The target is a nucleotide-binding universal stress protein of the UspA family, from Pectinatus.

Target sequence: MDFKNLLVPIDGSDYSLHALQEAISLAEKFDAKVHLIHVKYPNVPAVDSYLLDDVVESMNKYTDAILNNAANKVPEKFKGKKVLEVGTPSDRILDFAENNSIDLIIIAAKGLGLGIGGRIFGSVSQSVIQNAQCAVLVCQKDYNKEK

Starting sequence of the 94-residue minibinder: RGYLASILYDFLEDFLGDNFDEDDIDPDTTVDYSGDDYDIFAVLYKGAIFAVIDDGDDVDIYLAYVNIKDFDNADDVLDYILDNPDKFQFLSQQ

A model of the two together, with the target as the first chain:
């Protein structure tokens, strides 16, 4: 099996940054490119949308650096695409993987969407695992054991 | 003020800065839920639900954009969180 294009969904959490570390290690072994994607949720249009201006401004400051900080961790030899999308994260991740010849998605078990009711995975990672057309590697590393 | 409430309000003060006003949070739509598998504290603030969730292992903060008019009470907010996890984006790890 030959992996040349790896995709890492990024949300700024330590969970997704650990998934990125694993992807970089794999890129060294396969001489692959590491592609990064961050997906923002769209605002809800409403009559009272002016109430969101402060929240949206703070979200924009928060997200401006997410992809750049993650990309700075990738050695230049292995740098792929850096993509910001707006929409449903699982849909955008799956569409990107299909349209860009992604061989492997490396995704954190937690952090990419809300997980409720005793689920092992968040809502985004669960949907990606169920619907991906390529291989998926799930990173379940326990931060508490590495402290 | 409870443990999760303190976490969320401290986060909102830092995240929103001078724009944050606790008076914009209506206690009638504020969630304070304790369950077997997780605890949730959440507020409806200026067209967003901010939720802090403690699942026993991690304490994480999420955001969903919503229409304020869809929520009359805390049960409406809690039901939305439980029924629509795909609408919530990760915001912070505590």
């Amino acid at each position: 099996m030959d992996f040349k294009n790896l995709l890492v969904p990024i949300d700024g959490s330590d969970y997704s940054l650990h998934a990125l570390q694993e992807a970089i290690s794999l890129a060294e072994k396969f001489d692959a490119k590491v592609h990064l994607i961050h997906v923002k949720y769209p605002n809800v249009p409403a009559v009272d949308s002016y109430l969101l201006d402060d929240v949206v401004e703070s979200m924009n400051k928060y997200t401006d650096a997410i992809l750049n900080n993650a990309a700075n961790k990738v050695p230049e030899k292995f740098k792929g695409k850096k993509v910001l999308e707006v929409g449903t994260p699982s849909d955008r991740i799956l569409d990107f993987a299909e349209n860009n010849s992604i061989d492997l998605i490396i995704i954190a078990a937690k952090g990419l969407g809300l997980g409720i009711g005793g689920r092992i995975f968040g809502s985004v990672s669960q949907s990606v695992i169920q619907n991906a057309q390529c291989a998926v590697l799930v990173c379940q590393k326990d931060y508490n054991k590495e402290k | 003020r409870g443990y999760l409430a303190s976490i969320l309000y401290d986060f909102l003060e830092d995240f929103l800065g001078d724009n944050f006003d606790e008076d914009d949070i209506d206690p009638d739509t504020t969630v304070d839920y304790s369950g077997d598998d997780y605890d949730i504290f959440a507020v409806l603030y200026k067209g967003a639900i901010f939720a802090v969730i403690d699942d026993g292992d991690d304490v994480d903060i999420y955001l969903a954009y919503v229409n304020i008019k869809d929520f009359d009470n805390a049960d409406d907010v809690l039901d939305y969180i439980l029924d629509n996890p795909d609408k919530f984006q990760f915001l912070s790890q505590q």

All structures and binding outcomes here are computed predictions, and none has been checked by experiment.

In the first mutant, the binder is altered by K46A and D60E, and its predicted grip on the target stays about as it was. The binder's K46, in a loop, rests against the target's L51 and forms a salt bridge with its D54. Alanine keeps the L51 contact but has no charge to pair. On the binder's fourth strand, D60 hydrogen-bonds to the target's Y15, whereas the longer glutamate only grazes that ring. A new hydrogen bond from the binder's N19 to the target's D54 may offset these losses. The starting design remains the running best.

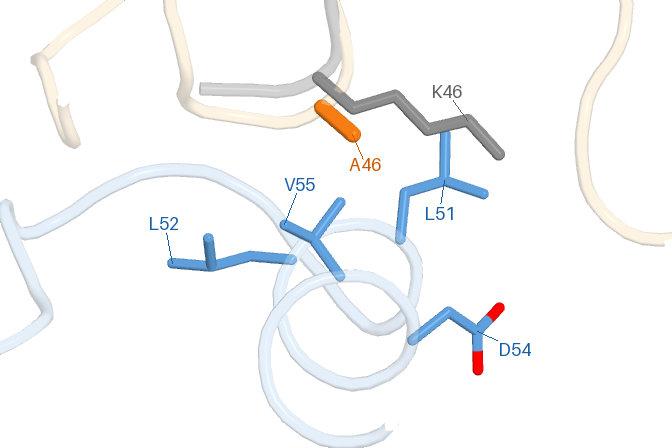
K46A near the target's L51, L52, D54 and V55, with the old side chain in gray, the new one in orange and target residues in blue. These views use one predicted model apiece and draw its polar contacts as dashes; a bond that most other predictions lack is treated as absent in the text.

Binding of the target after K46E is predicted to deteriorate. Glutamate still leans on the target's L51, but the salt bridge is gone and a negative charge now sits near the target's D54. Since the alanine mutant loses the same bridge with little effect, repulsion between the two acids is a likelier cause than the missing bridge alone. The mutation is dropped.

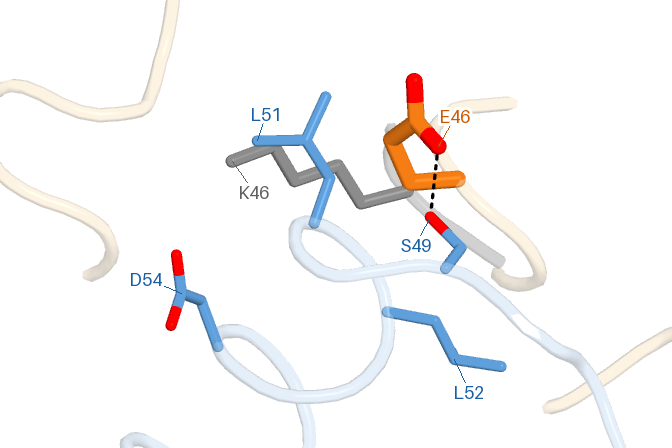
K46E beside the target's S49, L51, L52 and D54.

With K46R and Q93N applied, predicted binding to the target is enhanced. Arginine preserves both the contact with the target's L51 and the salt bridge to its D54, using a flat, charged head well suited to a carboxylate. On the binder's fifth strand, the shorter N93 keeps the hydrogen bond to the backbone of the target's D14 and settles against that residue, giving up its contacts with neighboring Y15. The binder's F88 also gains a backbone hydrogen bond to the target's Y41. The mutations arrive together, so neither can take the credit alone, and both pass into the new running best.

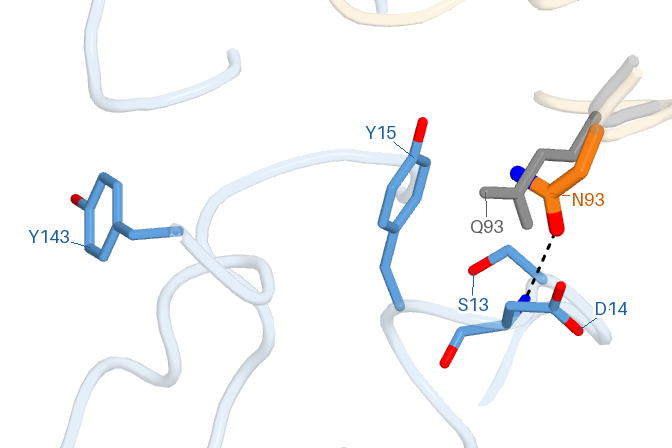
Q93N among the target's S13, D14, Y15 and Y143.

Introduced into this binder, S92A gives a computed affinity that is essentially conserved. S92, on the fifth strand, only brushes the target's Y62, and alanine makes no lasting contact with the target. The serine hydroxyl therefore seems to contribute little to the interface. The running best keeps S92.

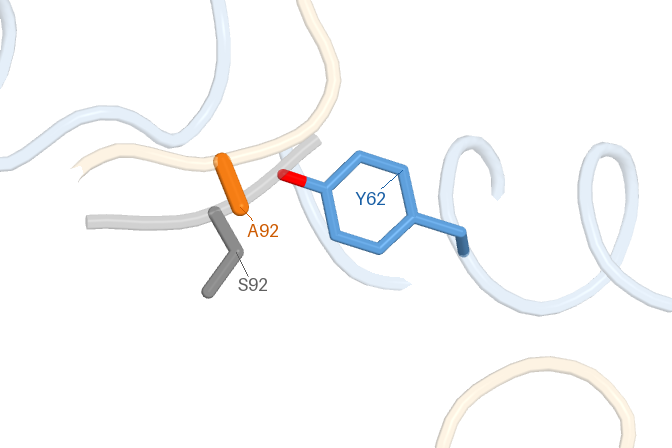
S92A and the target's Y62.

Within the binder, the N19R and Q89F mutations decrease its predicted affinity for the target. The loop residue N19 simply lies against the target's D54, while arginine adds a salt bridge to the target's E57 and a hydrogen bond to its S58. On the fifth strand, Q89 touches the target's Y41 and M59; phenylalanine keeps M59 but trades Y41 for H38. Leaving Y41 may cost more than the arginine gains, although the two effects cannot be separated. Extra polar contacts do not guarantee a better design, and neither mutation is kept.

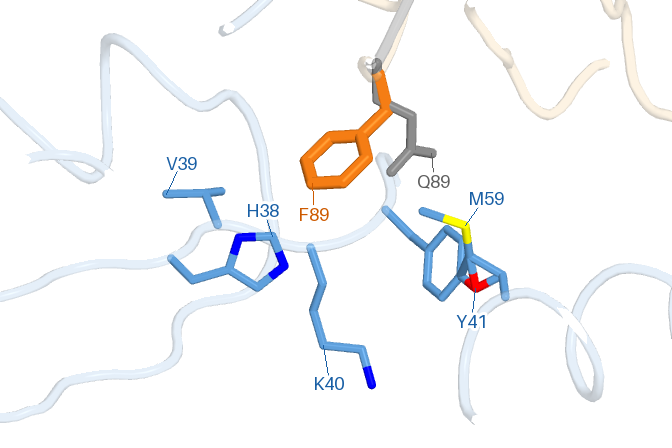
Q89F with the target's H38, V39, K40, Y41 and M59.

The binder is next altered by L16F, and its modelled grip on the target is thereby tightened. L16, in the first helix, contacts the target's V55. The larger phenylalanine reaches both V55 and S58, about a turn apart on a target helix, and probably covers that surface more fully. Other contacts shift too: the binder's F11 meets the target's Y62, its Y65 meets V55 and its P85 meets I120, while its Y45 and F50 leave V55 and its N19 leaves D54. L16F joins K46R and Q93N in the running best.

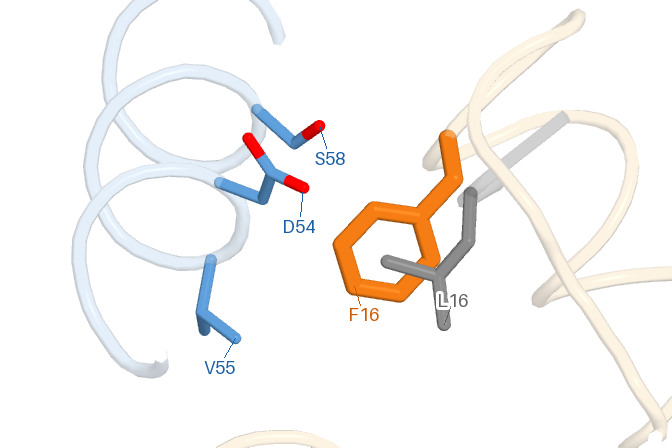
L16F against the target's D54, V55 and S58.

After L82K and N93L, binding of the target is expected to deteriorate sharply. Position 82, in the binder's second helix, has no stable contact with the target as either leucine or lysine. The binder's N93 touches the target's S13 and hydrogen-bonds to the backbone of its D14, a bond that a leucine side chain cannot make; L93 lies against the target's Y15 instead. The salt bridge from the binder's D58 to the target's K141 also disappears. These polar losses could explain the result, but L82K might also disturb the binder's own fold. Both mutations are discarded.

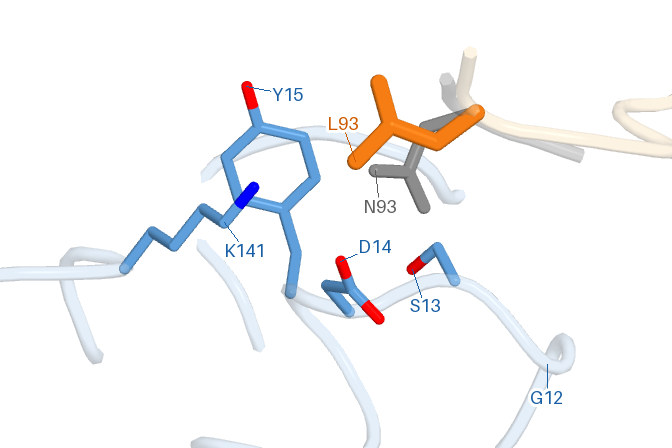
N93L near the target's G12, S13, D14, Y15 and K141.

With L63E applied, computed binding is greatly reduced. L63, on the binder's fourth strand, makes only glancing contact with the target's V55, whereas glutamate presses against the target's M59. This puts a charge in nonpolar surroundings, where shedding its water is probably costly. Hydrogen bonds from the binder's F15 and Q89 to the target are lost as well. A residue can matter even when it hardly touches the target, and L63 stays.

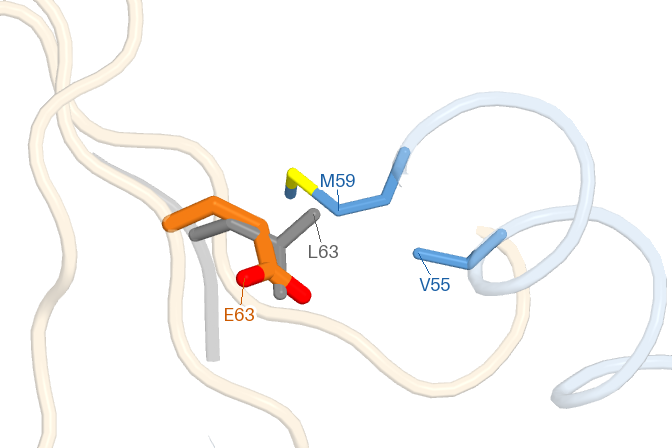
L63E with the target's V55 and M59.

Introduced into the binder's first helix, F15W gives a predicted affinity that is severely compromised. F15 nestles against the target's S58, M59 and Y62, with a backbone hydrogen bond to S58. Tryptophan still bonds to S58 and touches Y62, but loses M59. Its neighbors are affected too, as the binder's F11 leaves the target's Y62 and its F16 leaves S58. The double ring appears too bulky for a site that fits phenylalanine, so F15 is retained.

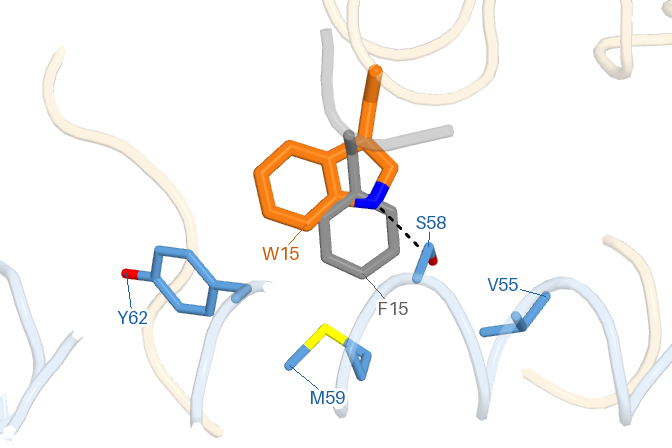
F15W alongside the target's V55, S58, M59 and Y62.

Within the binder, Y65F and Q89D together greatly decrease the modelled affinity. Y65, on the fourth strand, spans the target's loop residues P42, N43 and V44 and its helical L52 and V55. Without the hydroxyl, the ring exchanges P42 and N43 for P45 and V56. In the running best, the binder's Q89 hydrogen-bonds to the backbone of the target's Y41 and touches both Y41 and M59. The shorter, charged aspartate still touches Y41 but loses the bond and M59. Either mutation could be responsible, and neither is carried forward.

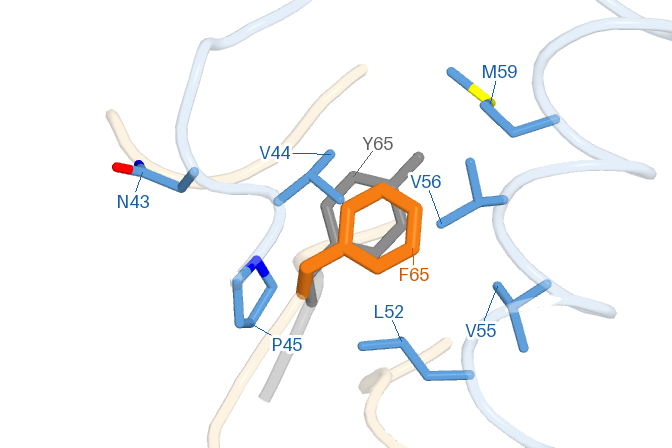
Y65F amid the target's N43, V44, P45, L52, V55, V56 and M59.

The binder is altered by F11I, which loosens its predicted grip considerably. From the first helix, F11 lies against the target's Y62, while isoleucine finds no persistent partner on the target. The binder's F15 also loses its backbone hydrogen bond to the target's S58. Hydrophobicity alone seems insufficient here, and the reach and flat face of the ring probably matter. The running best keeps F11.

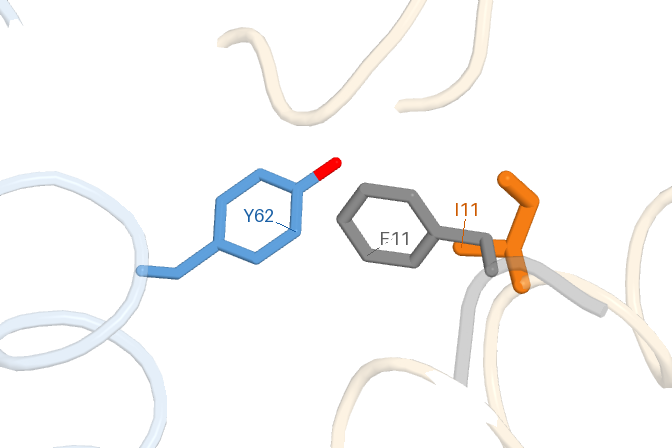
F11I opposite the target's Y62.

Binding of the target after R46D is predicted to weaken. The binder's R46 forms a salt bridge with the target's D54. Aspartate finds hydrogen bonds to the backbone of the target's D54 and V55, but brings its own negative charge close to that of D54. This echoes K46E and supports the inference that an acid is unwelcome at this loop position. Arginine stays.

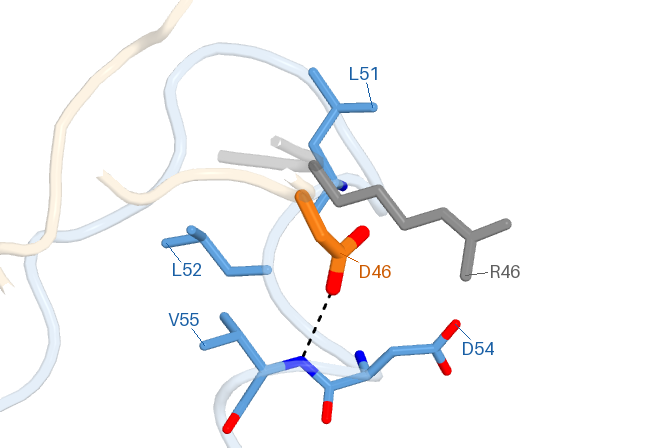
R46D near the target's L51, L52, D54 and V55.

With A48S applied, binding to the target is expected to be much reduced. A48, on the binder's third strand, sets its methyl group against the target's V55, whereas serine only skims the target's L52 and V55. Its hydroxyl is probably poorly accommodated beside these nonpolar side chains. Farther off, the binder's Q89 loses its hydrogen bond to the target's Y41, and its L91 no longer packs against the target's Y62. The mutant is set aside.

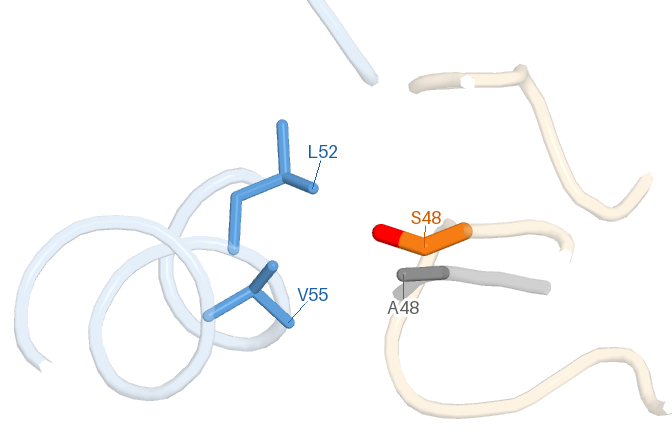
A48S beside the target's L52 and V55.

Introduced into a loop of the binder, F88Y gives a lower computed affinity. F88 scarcely reaches the target's Y41, while tyrosine rests on the target's I116. The binder's Y62 and P85 also pick up I116, and its Y65 loses the target's P42. These contacts do not clearly explain the decline. F88 is kept.

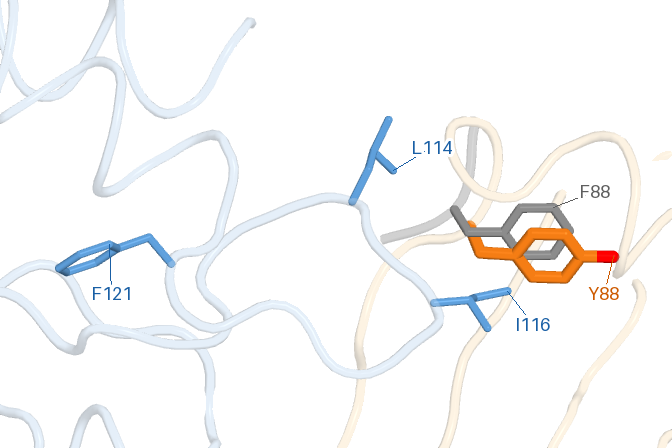
F88Y with the target's L114, I116 and F121.

Within the binder, I81H and L91N sharply decrease the predicted affinity, and the mutant cannot be placed on the target with any confidence. Only the old contacts can therefore be interpreted. I81, in the second helix, has no regular contact with the target, while L91, on the fifth strand, sits against the target's M59 and Y62 and makes a backbone hydrogen bond to the latter. A polar asparagine may suit that patch poorly, and histidine may unsettle the binder's fold, but neither idea is tested separately. The running best is unchanged.

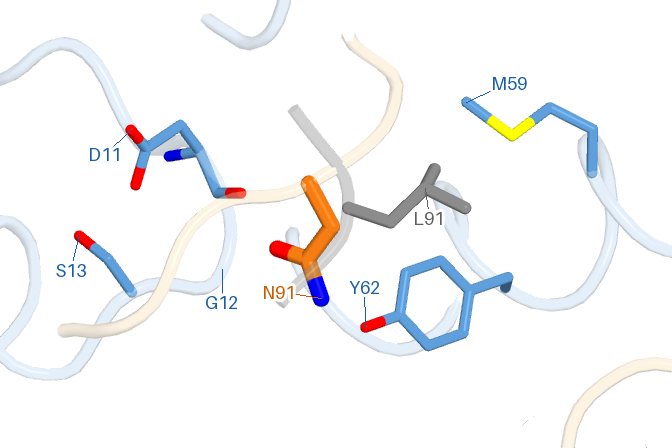
L91N, with the mutant laid onto the earlier design's pose, near the target's D11, G12, S13, M59 and Y62.

The binder is altered by Q89K, and its modelled grip becomes far looser. Like glutamine, lysine touches the target's Y41 and M59, but it fails to make the hydrogen bond to the Y41 backbone. The binder's Y65 also loses the target's P42 and N43, and its L91 loses the backbone bond to the target's Y62. This single mutation suggests that the neutral amide matters, in keeping with the paired mutants that carry phenylalanine or aspartate here. Q89 stays.

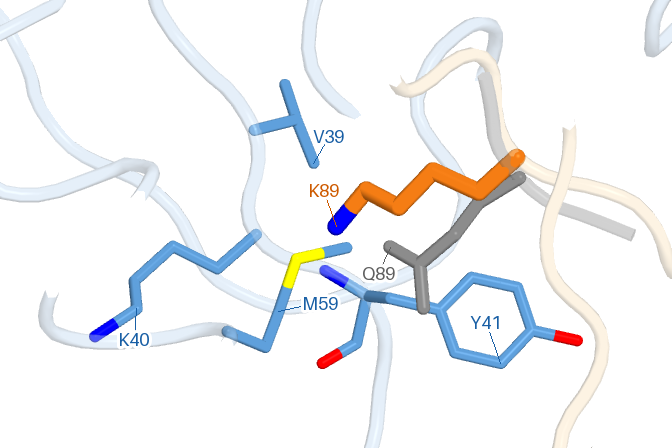
Q89K next to the target's V39, K40, Y41 and M59.

The best design overall carries L16F, K46R and Q93N. It is predicted to bind far better than the starting design, and its interface is modelled with confidence.

Final sequence: RGYLASILYDFLEDFFGDNFDEDDIDPDTTVDYSGDDYDIFAVLYRGAIFAVIDDGDDVDIYLAYVNIKDFDNADDVLDYILDNPDKFQFLSNQ

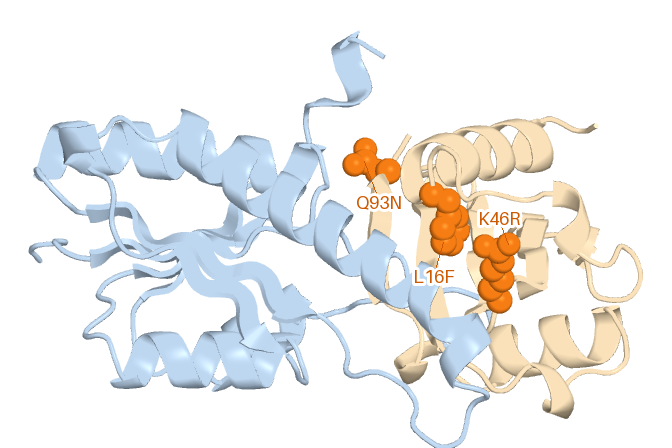
The whole final complex, with the target in pale blue, the binder in pale orange and the side chains that differ from the start as orange spheres.

The predictions favor a binder that covers the target's helical surface at V55, S58, M59 and Y62 with closely fitting nonpolar side chains. Phenylalanine suits binder positions 11, 15 and 16, outperforming isoleucine, tryptophan and leucine respectively. Alanine at 48 and leucine at 63 are preferred to the polar or charged replacements tried. The binder's Y65 and L91 also contact this region, although each is mutated only as part of a pair.

Around that core, the predictions favor specific polar partners: arginine at binder position 46 facing the target's D54, glutamine at 89 bonding to the backbone of its Y41, and asparagine at 93 bonding to the backbone of its D14. The benefit of R46 and N93 is seen only jointly. In the final model, the binder's D58 and D60 also pair with the target's K141 and K110. The changes to avoid are an acid at binder position 46, added polarity beside the target's V55 and M59, extra bulk at binder position 15, loss of the ring at 11, tyrosine at 88 and lysine at 89.